# Side-chain swaps in a nanobody designed against a GIY-YIG nuclease family protein

The target is a GIY-YIG nuclease family protein from Rhodobacterales.

Target sequence: MAFYTYILTCHSNTATFIGVTGDLSKRVGRHKSGCGSEYTAKHNINKLVYFEAHDTLSQAFARERKLRRWRHALKDVLINDTNPSWSDLNPEASYA

Starting nanobody, numbered sequentially rather than by an antibody scheme: EVQLVESGGGVVQPGGSLRLSCAASGFTSSDYAMYWYRQAAGIERELIARISPRGKTLYVDSVKGRFTISRDNSENTMYLQMNSLRAEDTGLYYCAKLSQLSRRGGYQIIWGQGTLVTVSS

Every structure and binding outcome here is a computer prediction, not a measurement.

## 1. p.Ser102Tyr and p.Arg104Ser

Both swaps lie in the binder's CDR3 loop, where Ser102 has no steady target contact and Arg104 only grazes target Ala93. This mutant should bind more avidly than the starting design, and becomes the current lead. Tyr102 still has no steady partner, while Ser104 brushes target Phe51, Ala93 and Tyr95. Such faint contacts do not explain the gain.

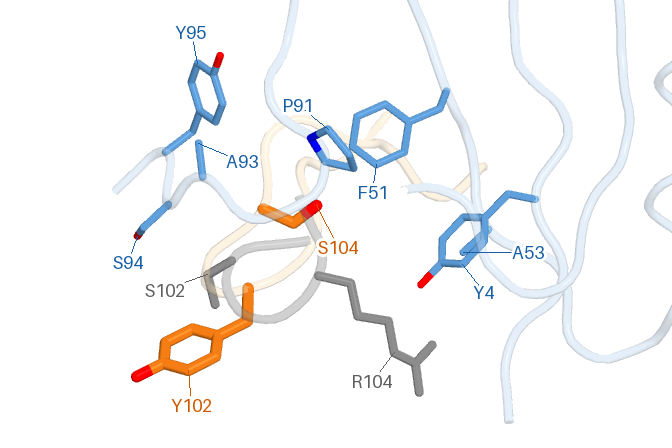
The p.Arg104Ser and p.Ser102Tyr swaps (old side chains gray, new orange), with target Phe51, Ala93 and Tyr95 among the residues in blue. Dashes in these pictures mark polar contacts in a single prediction; only those that persist from model to model count as bonds in the text.

## 2. p.Leu98Phe and p.Gly106Ile

In CDR3, Leu98 rests against target Thr82 and Gly106 skims target Phe51. The predicted effect on binding is strongly unfavorable. The mutant has no reliable bound position, perhaps because one or both larger side chains lack room.

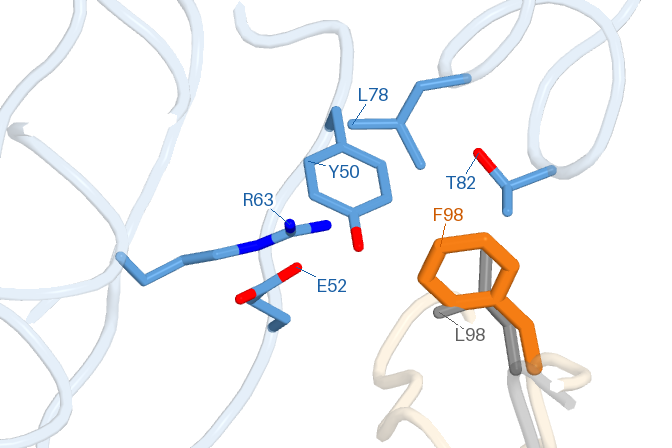
The p.Leu98Phe swap, with target Tyr50, Leu78 and Thr82.

## 3. p.Arg50Asn and p.Leu98Tyr

Arg50 in CDR2 lies against target Val77 and forms a salt bridge with target Asp81, while binder Leu98 meets target Thr82. Once both swaps are in the sequence, affinity is expected to be much lower. No convincing complex emerges. Short, neutral asparagine cannot keep the salt bridge, though the bulky tyrosine may also contribute.

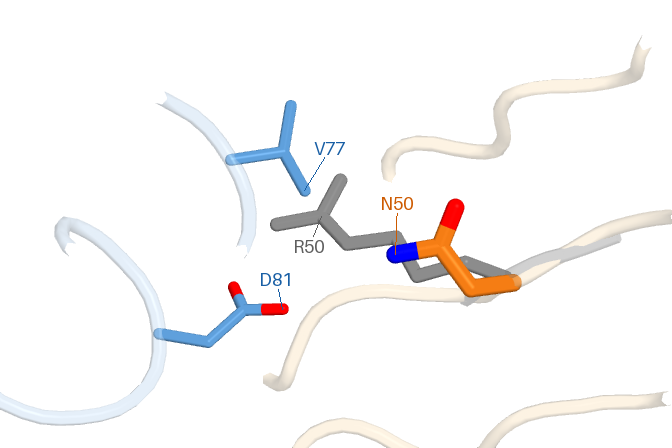
The p.Arg50Asn swap overlaid on the lead's pose, with target Val77 and Asp81.

## 4. p.Arg103Phe

Arg103 in CDR3 lightly touches Ala93, Ser94 and Tyr95 in the target's C-terminal tail. The mutant should bind far less avidly than the current lead. Phe103 still grazes target Ala93 and Ser94, so the contacts hardly account for the drop. Arginine's charge, or its influence on loop shape, may matter.

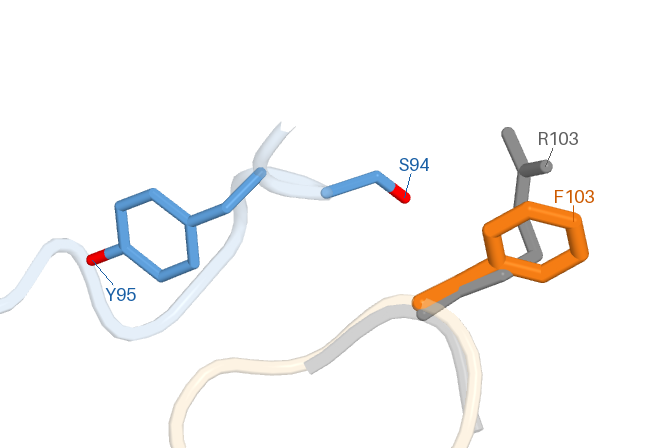
The p.Arg103Phe swap, with target Ser94 and Tyr95.

## 5. p.Arg103Gly and p.Ser104Asp

Binder Arg103 and Ser104 both brush the target's tail, and Ser104 also skims target Phe51. The pair is predicted to be highly unfavorable, and the binder's placement becomes uncertain. Glycine may loosen CDR3, and both swaps make the loop less positive, which could also hurt.

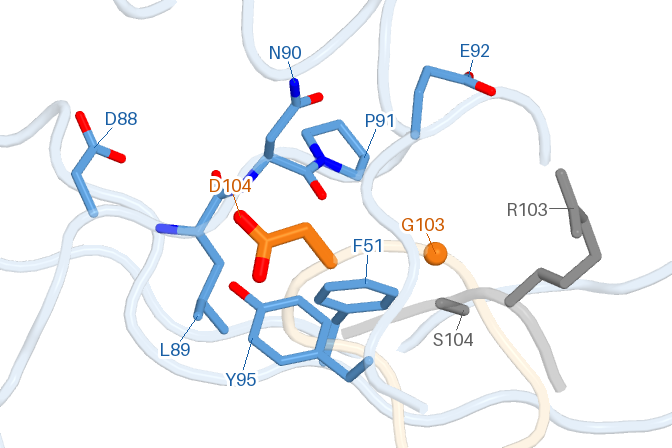
The p.Ser104Asp and p.Arg103Gly swaps overlaid on the lead's pose, with target Phe51, Asp88, Glu92 and Tyr95.

## 6. p.Tyr35Glu

Tyr35 in CDR1 hydrogen-bonds to Asp81 on a target helix. With glutamate in its place, predicted affinity is much lower. No dependable binding mode remains. Charged glutamate cannot donate that hydrogen bond and probably repels the aspartate.

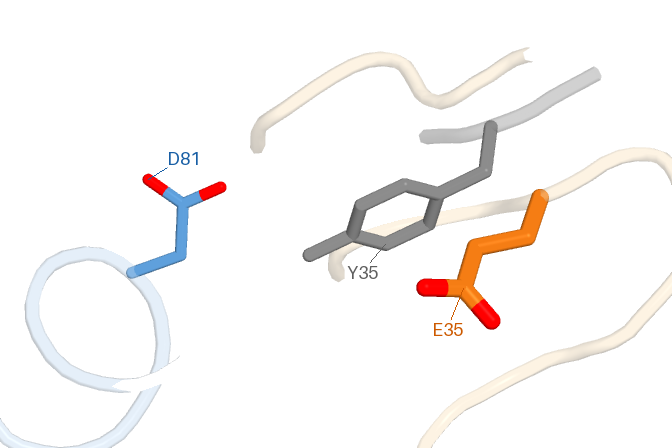
The p.Tyr35Glu swap, with target Asp81.

## 7. p.Gly105Arg

Gly105 in CDR3 makes only glancing contact with target Phe51, Leu89 and Tyr95. The mutant should bind more avidly than the current lead, and the swap is carried forward. Arg105 now presses against target Phe51 and Leu89. Arginine has a long hydrocarbon stem beneath its charged tip, which plausibly covers nonpolar surface that glycine cannot reach.

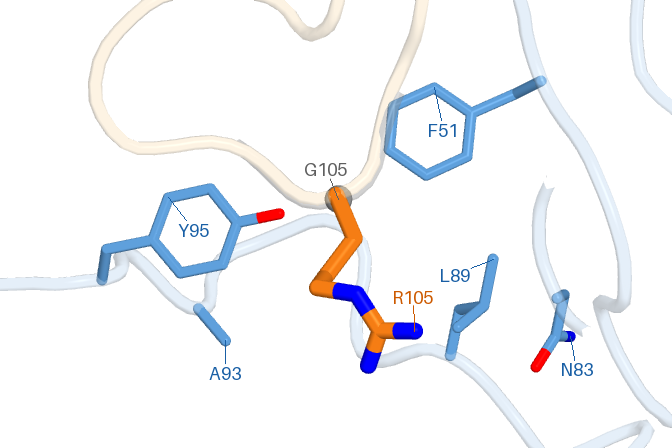
The p.Gly105Arg swap, with target Phe51, Leu89 and Tyr95.

## 8. p.Tyr35Val and p.Arg103Tyr

Binder Tyr35 hydrogen-bonds to target Asp81, and binder Arg103 skirts the target's tail from Ala93 to Ala96. The computed effect is strongly unfavorable, with no trustworthy bound arrangement. Valine has no hydroxyl to offer the aspartate, but an aromatic ring at binder position 103 has already fared badly alone, so either swap could be responsible.

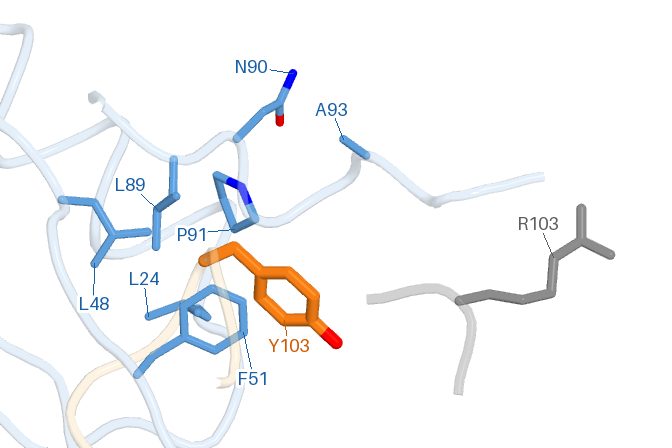
The p.Arg103Tyr swap overlaid on the lead's pose, with target Phe51, Leu89 and Ala93.

## 9. p.Lys56Asp and p.Gln100Pro

Neither Lys56 in CDR2 nor Gln100 in CDR3 holds a steady target contact. With both swapped, expected affinity is about unchanged, and neither swap is kept. The new residues also lack steady partners, which fits the outcome, although binder Arg105 loses its packing against target Phe51.

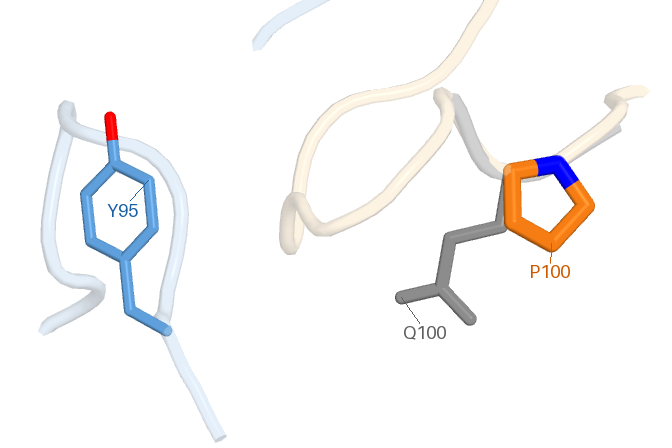
The p.Gln100Pro swap, with target Tyr95.

## 10. p.Leu58Tyr and p.Leu101Asp

Leu58 in CDR2 nestles against target Leu74 and Val77, and Leu101 in CDR3 against target Ala53. This mutant should bind far less avidly than the current lead. It cannot be placed with confidence. Aspartate may pay a price for shedding water beside a nonpolar residue, and tyrosine may fit the helix surface poorly.

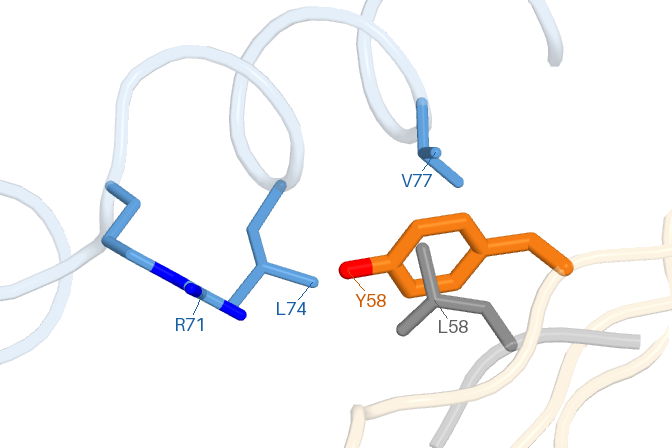
The p.Leu58Tyr swap, with target Arg71, Leu74 and Val77.

## 11. p.Ser29Phe and p.Gln100Pro

Ser29 in CDR1 and Gln100 in CDR3 both lack lasting contact with the target. The predicted effect is favorable, and both swaps join the current lead. Neither new residue engages the target steadily, but binder Leu98 regains packing against target Thr82, which had lapsed in the previous lead. Proline may stiffen CDR3 usefully, yet it brings no gain alongside p.Lys56Asp, so neither swap can take sole credit.

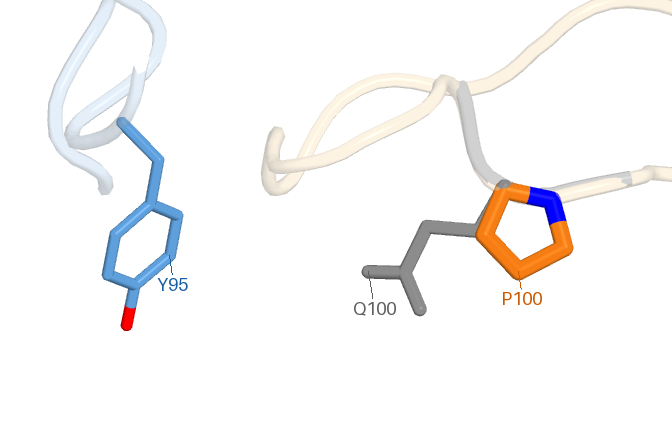
The p.Gln100Pro swap, with target Tyr95.

## 12. p.Leu58Ile

Binder Leu58 covers target Leu74 and Val77. Once isoleucine replaces it, predicted affinity is essentially unchanged, so the lead keeps leucine. Ile58 packs against target Val77 alone, while binder Asp61 gains a salt bridge with target Arg71. The loss and gain may offset each other.

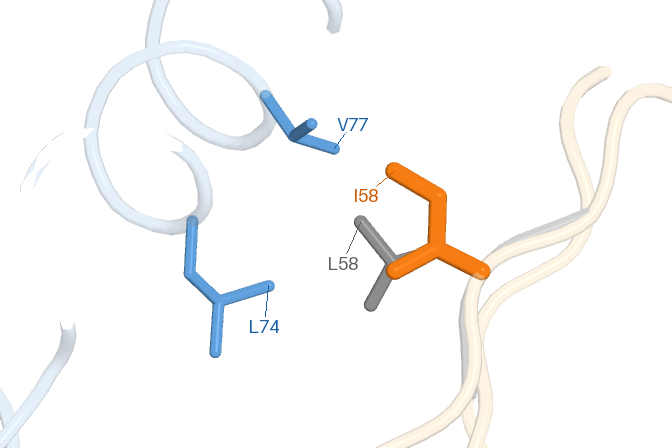
The p.Leu58Ile swap, with target Leu74 and Val77.

## 13. p.Arg103Pro and p.Tyr107Asn

Binder Arg103 grazes the target's tail. Tyr107, also in CDR3, lies against target Tyr50 and Thr82, hydrogen-bonds to the latter's backbone, and pairs backbone to backbone with target strand residues Phe51 and Ala53. The mutant should bind much less avidly than the current lead. No credible complex forms. Losing the ring may destabilize the strand pairing, and proline may distort the loop.

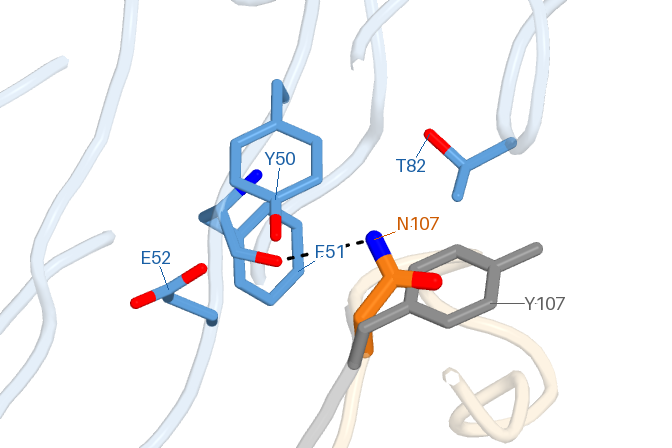
The p.Tyr107Asn swap, with target Tyr50, Phe51, Glu52 and Thr82.

## 14. p.Leu98Val and p.Arg103Phe

Binder Leu98 sits against target Thr82, while binder Arg103 brushes the target's tail. The modelled effect is sharply unfavorable, and the bound position is unresolved. Valine may be too short, but p.Arg103Phe alone already gives a large drop, so this mutant says little about position 98.

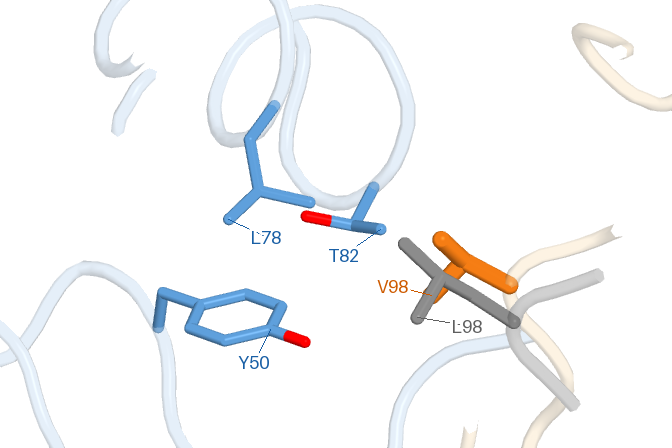
The p.Leu98Val swap, with target Tyr50, Leu78 and Thr82.

## 15. p.Arg50Ile and p.Arg105Phe

Binder Arg50 engages target Val77 and Asp81, and binder Arg105 leans on target Leu89. With both replaced, affinity is predicted to be far lower. The binder finds no clear seat. Nonpolar side chains might suit the valine and leucine, but isoleucine cannot form the salt bridge, a likely part of the cost.

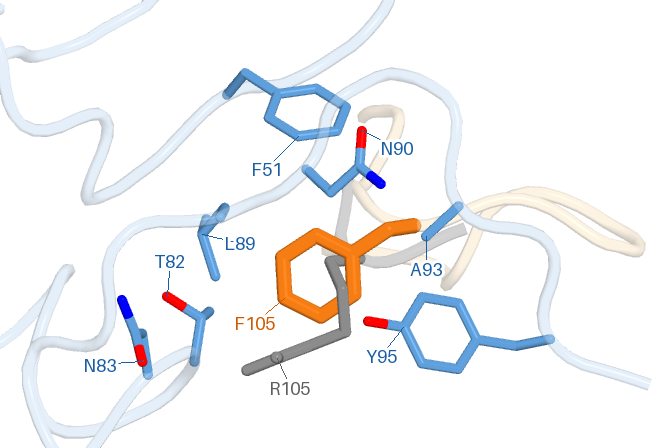
The p.Arg105Phe swap, with target Phe51, Leu89 and Tyr95.

## 16. p.Arg50His and p.Gly106Leu

Binder Arg50 lies along target Val77 and pairs with target Asp81, while binder Gly106 just reaches target Phe51. The mutant should bind far less avidly than the current lead. Its placement is unreliable. Shorter, mostly neutral histidine probably loses the salt bridge, and leucine may crowd the strand pairing of neighboring binder Tyr107.

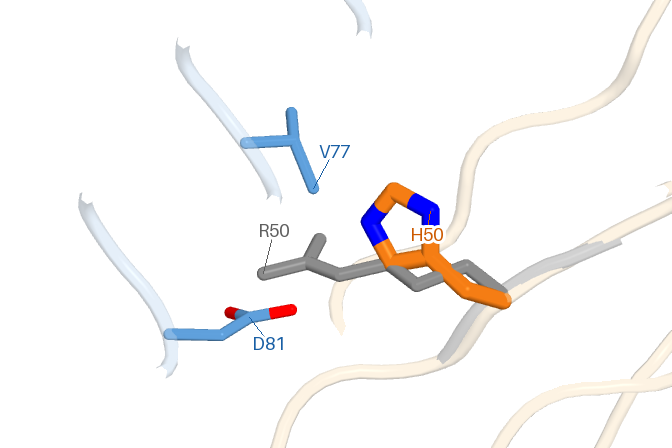
The p.Arg50His swap overlaid on the lead's pose, with target Val77 and Asp81.

## 17. p.Ala33Gly

Ala33 in CDR1 tucks against target Asp81. The predicted effect of this swap is unfavorable. Gly33 has no steady contact, and new packing between framework Leu47 and target Leu74 does not make up the difference. Alanine's methyl group probably fills a small gap or steadies the backbone.

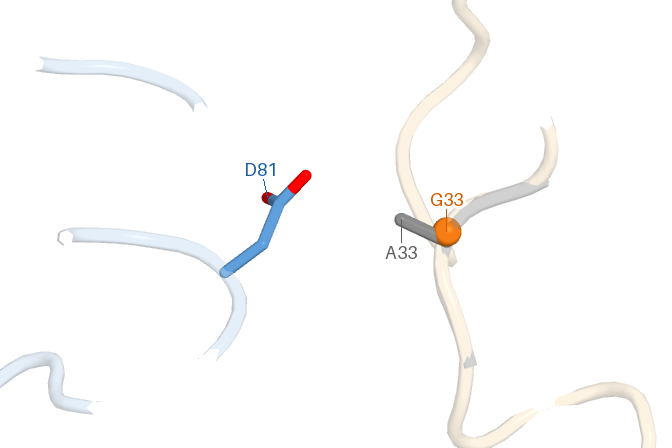
The p.Ala33Gly swap, with target Asp81.

## 18. p.Arg50Tyr and p.Arg103Tyr

Binder Arg50 contacts target Val77 and Asp81, and binder Arg103 skims target Ala93 through Ala96. Once both are tyrosines, expected affinity is much lower. Tyr50 in the binder packs against target Val77 and Asp81, with a hydrogen bond replacing the salt bridge, while Tyr103 grazes only target Ala93 and Ser94.

Elsewhere, binder Leu47 meets target Leu74, binder Asp61 forms a salt bridge with target Arg71, and binder Leu98 shifts from target Thr82 to Leu78. These new contacts apparently cannot replace what one or both arginines provide.

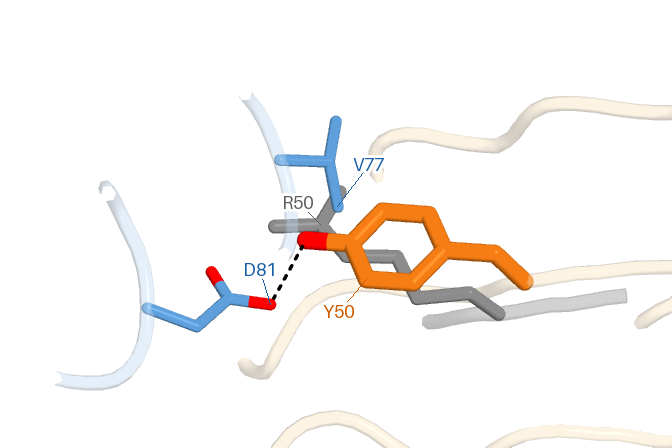
The p.Arg50Tyr swap, with target Val77 and Asp81.

## What this target wants from a binder

The best design is mutant 11, which carries p.Ser29Phe, p.Gln100Pro, p.Ser102Tyr, p.Arg104Ser and p.Gly105Arg. It is predicted to bind far better than the start.

Its sequence: EVQLVESGGGVVQPGGSLRLSCAASGFTFSDYAMYWYRQAAGIERELIARISPRGKTLYVDSVKGRFTISRDNSENTMYLQMNSLRAEDTGLYYCAKLSPLYRSRGYQIIWGQGTLVTVSS

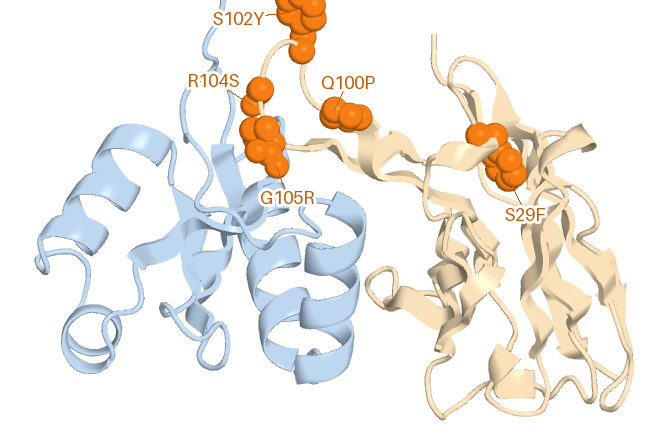
The whole final complex, with the target pale blue, the binder pale orange and side chains that differ from the start as orange spheres.

The predictions favor surrounding target Asp81 with a small side chain at binder position 33, a hydrogen-bonding tyrosine at 35 and arginine at 50, though that arginine is never swapped alone. Nearby, leucine or isoleucine at binder position 58 suits target Val77.

In CDR3, they favor Tyr107 paired with the target strand, Leu98 and Leu101 against target Thr82 and Ala53, and Arg105 reaching target Leu89. Arg105 is the only gain traced to a single swap. Binder Arg103 appears important despite its faint contacts.

Other modelled contacts go untested: binder Tyr37 and Ile109 meet target Arg63, binder Glu44 and Glu46 form salt bridges with target Arg65 and Arg69, binder Arg45 has a backbone hydrogen bond with target Lys66, and binder Leu47 rests on target Trp70.

In the binder, the predictions argue against glutamate at 35, glycine at 33 and phenylalanine at 103. On the weaker evidence of paired swaps, they also discourage bulk at 106, aromatic rings at 58 or 98, aspartate at 101, and replacing Arg50 or Tyr107.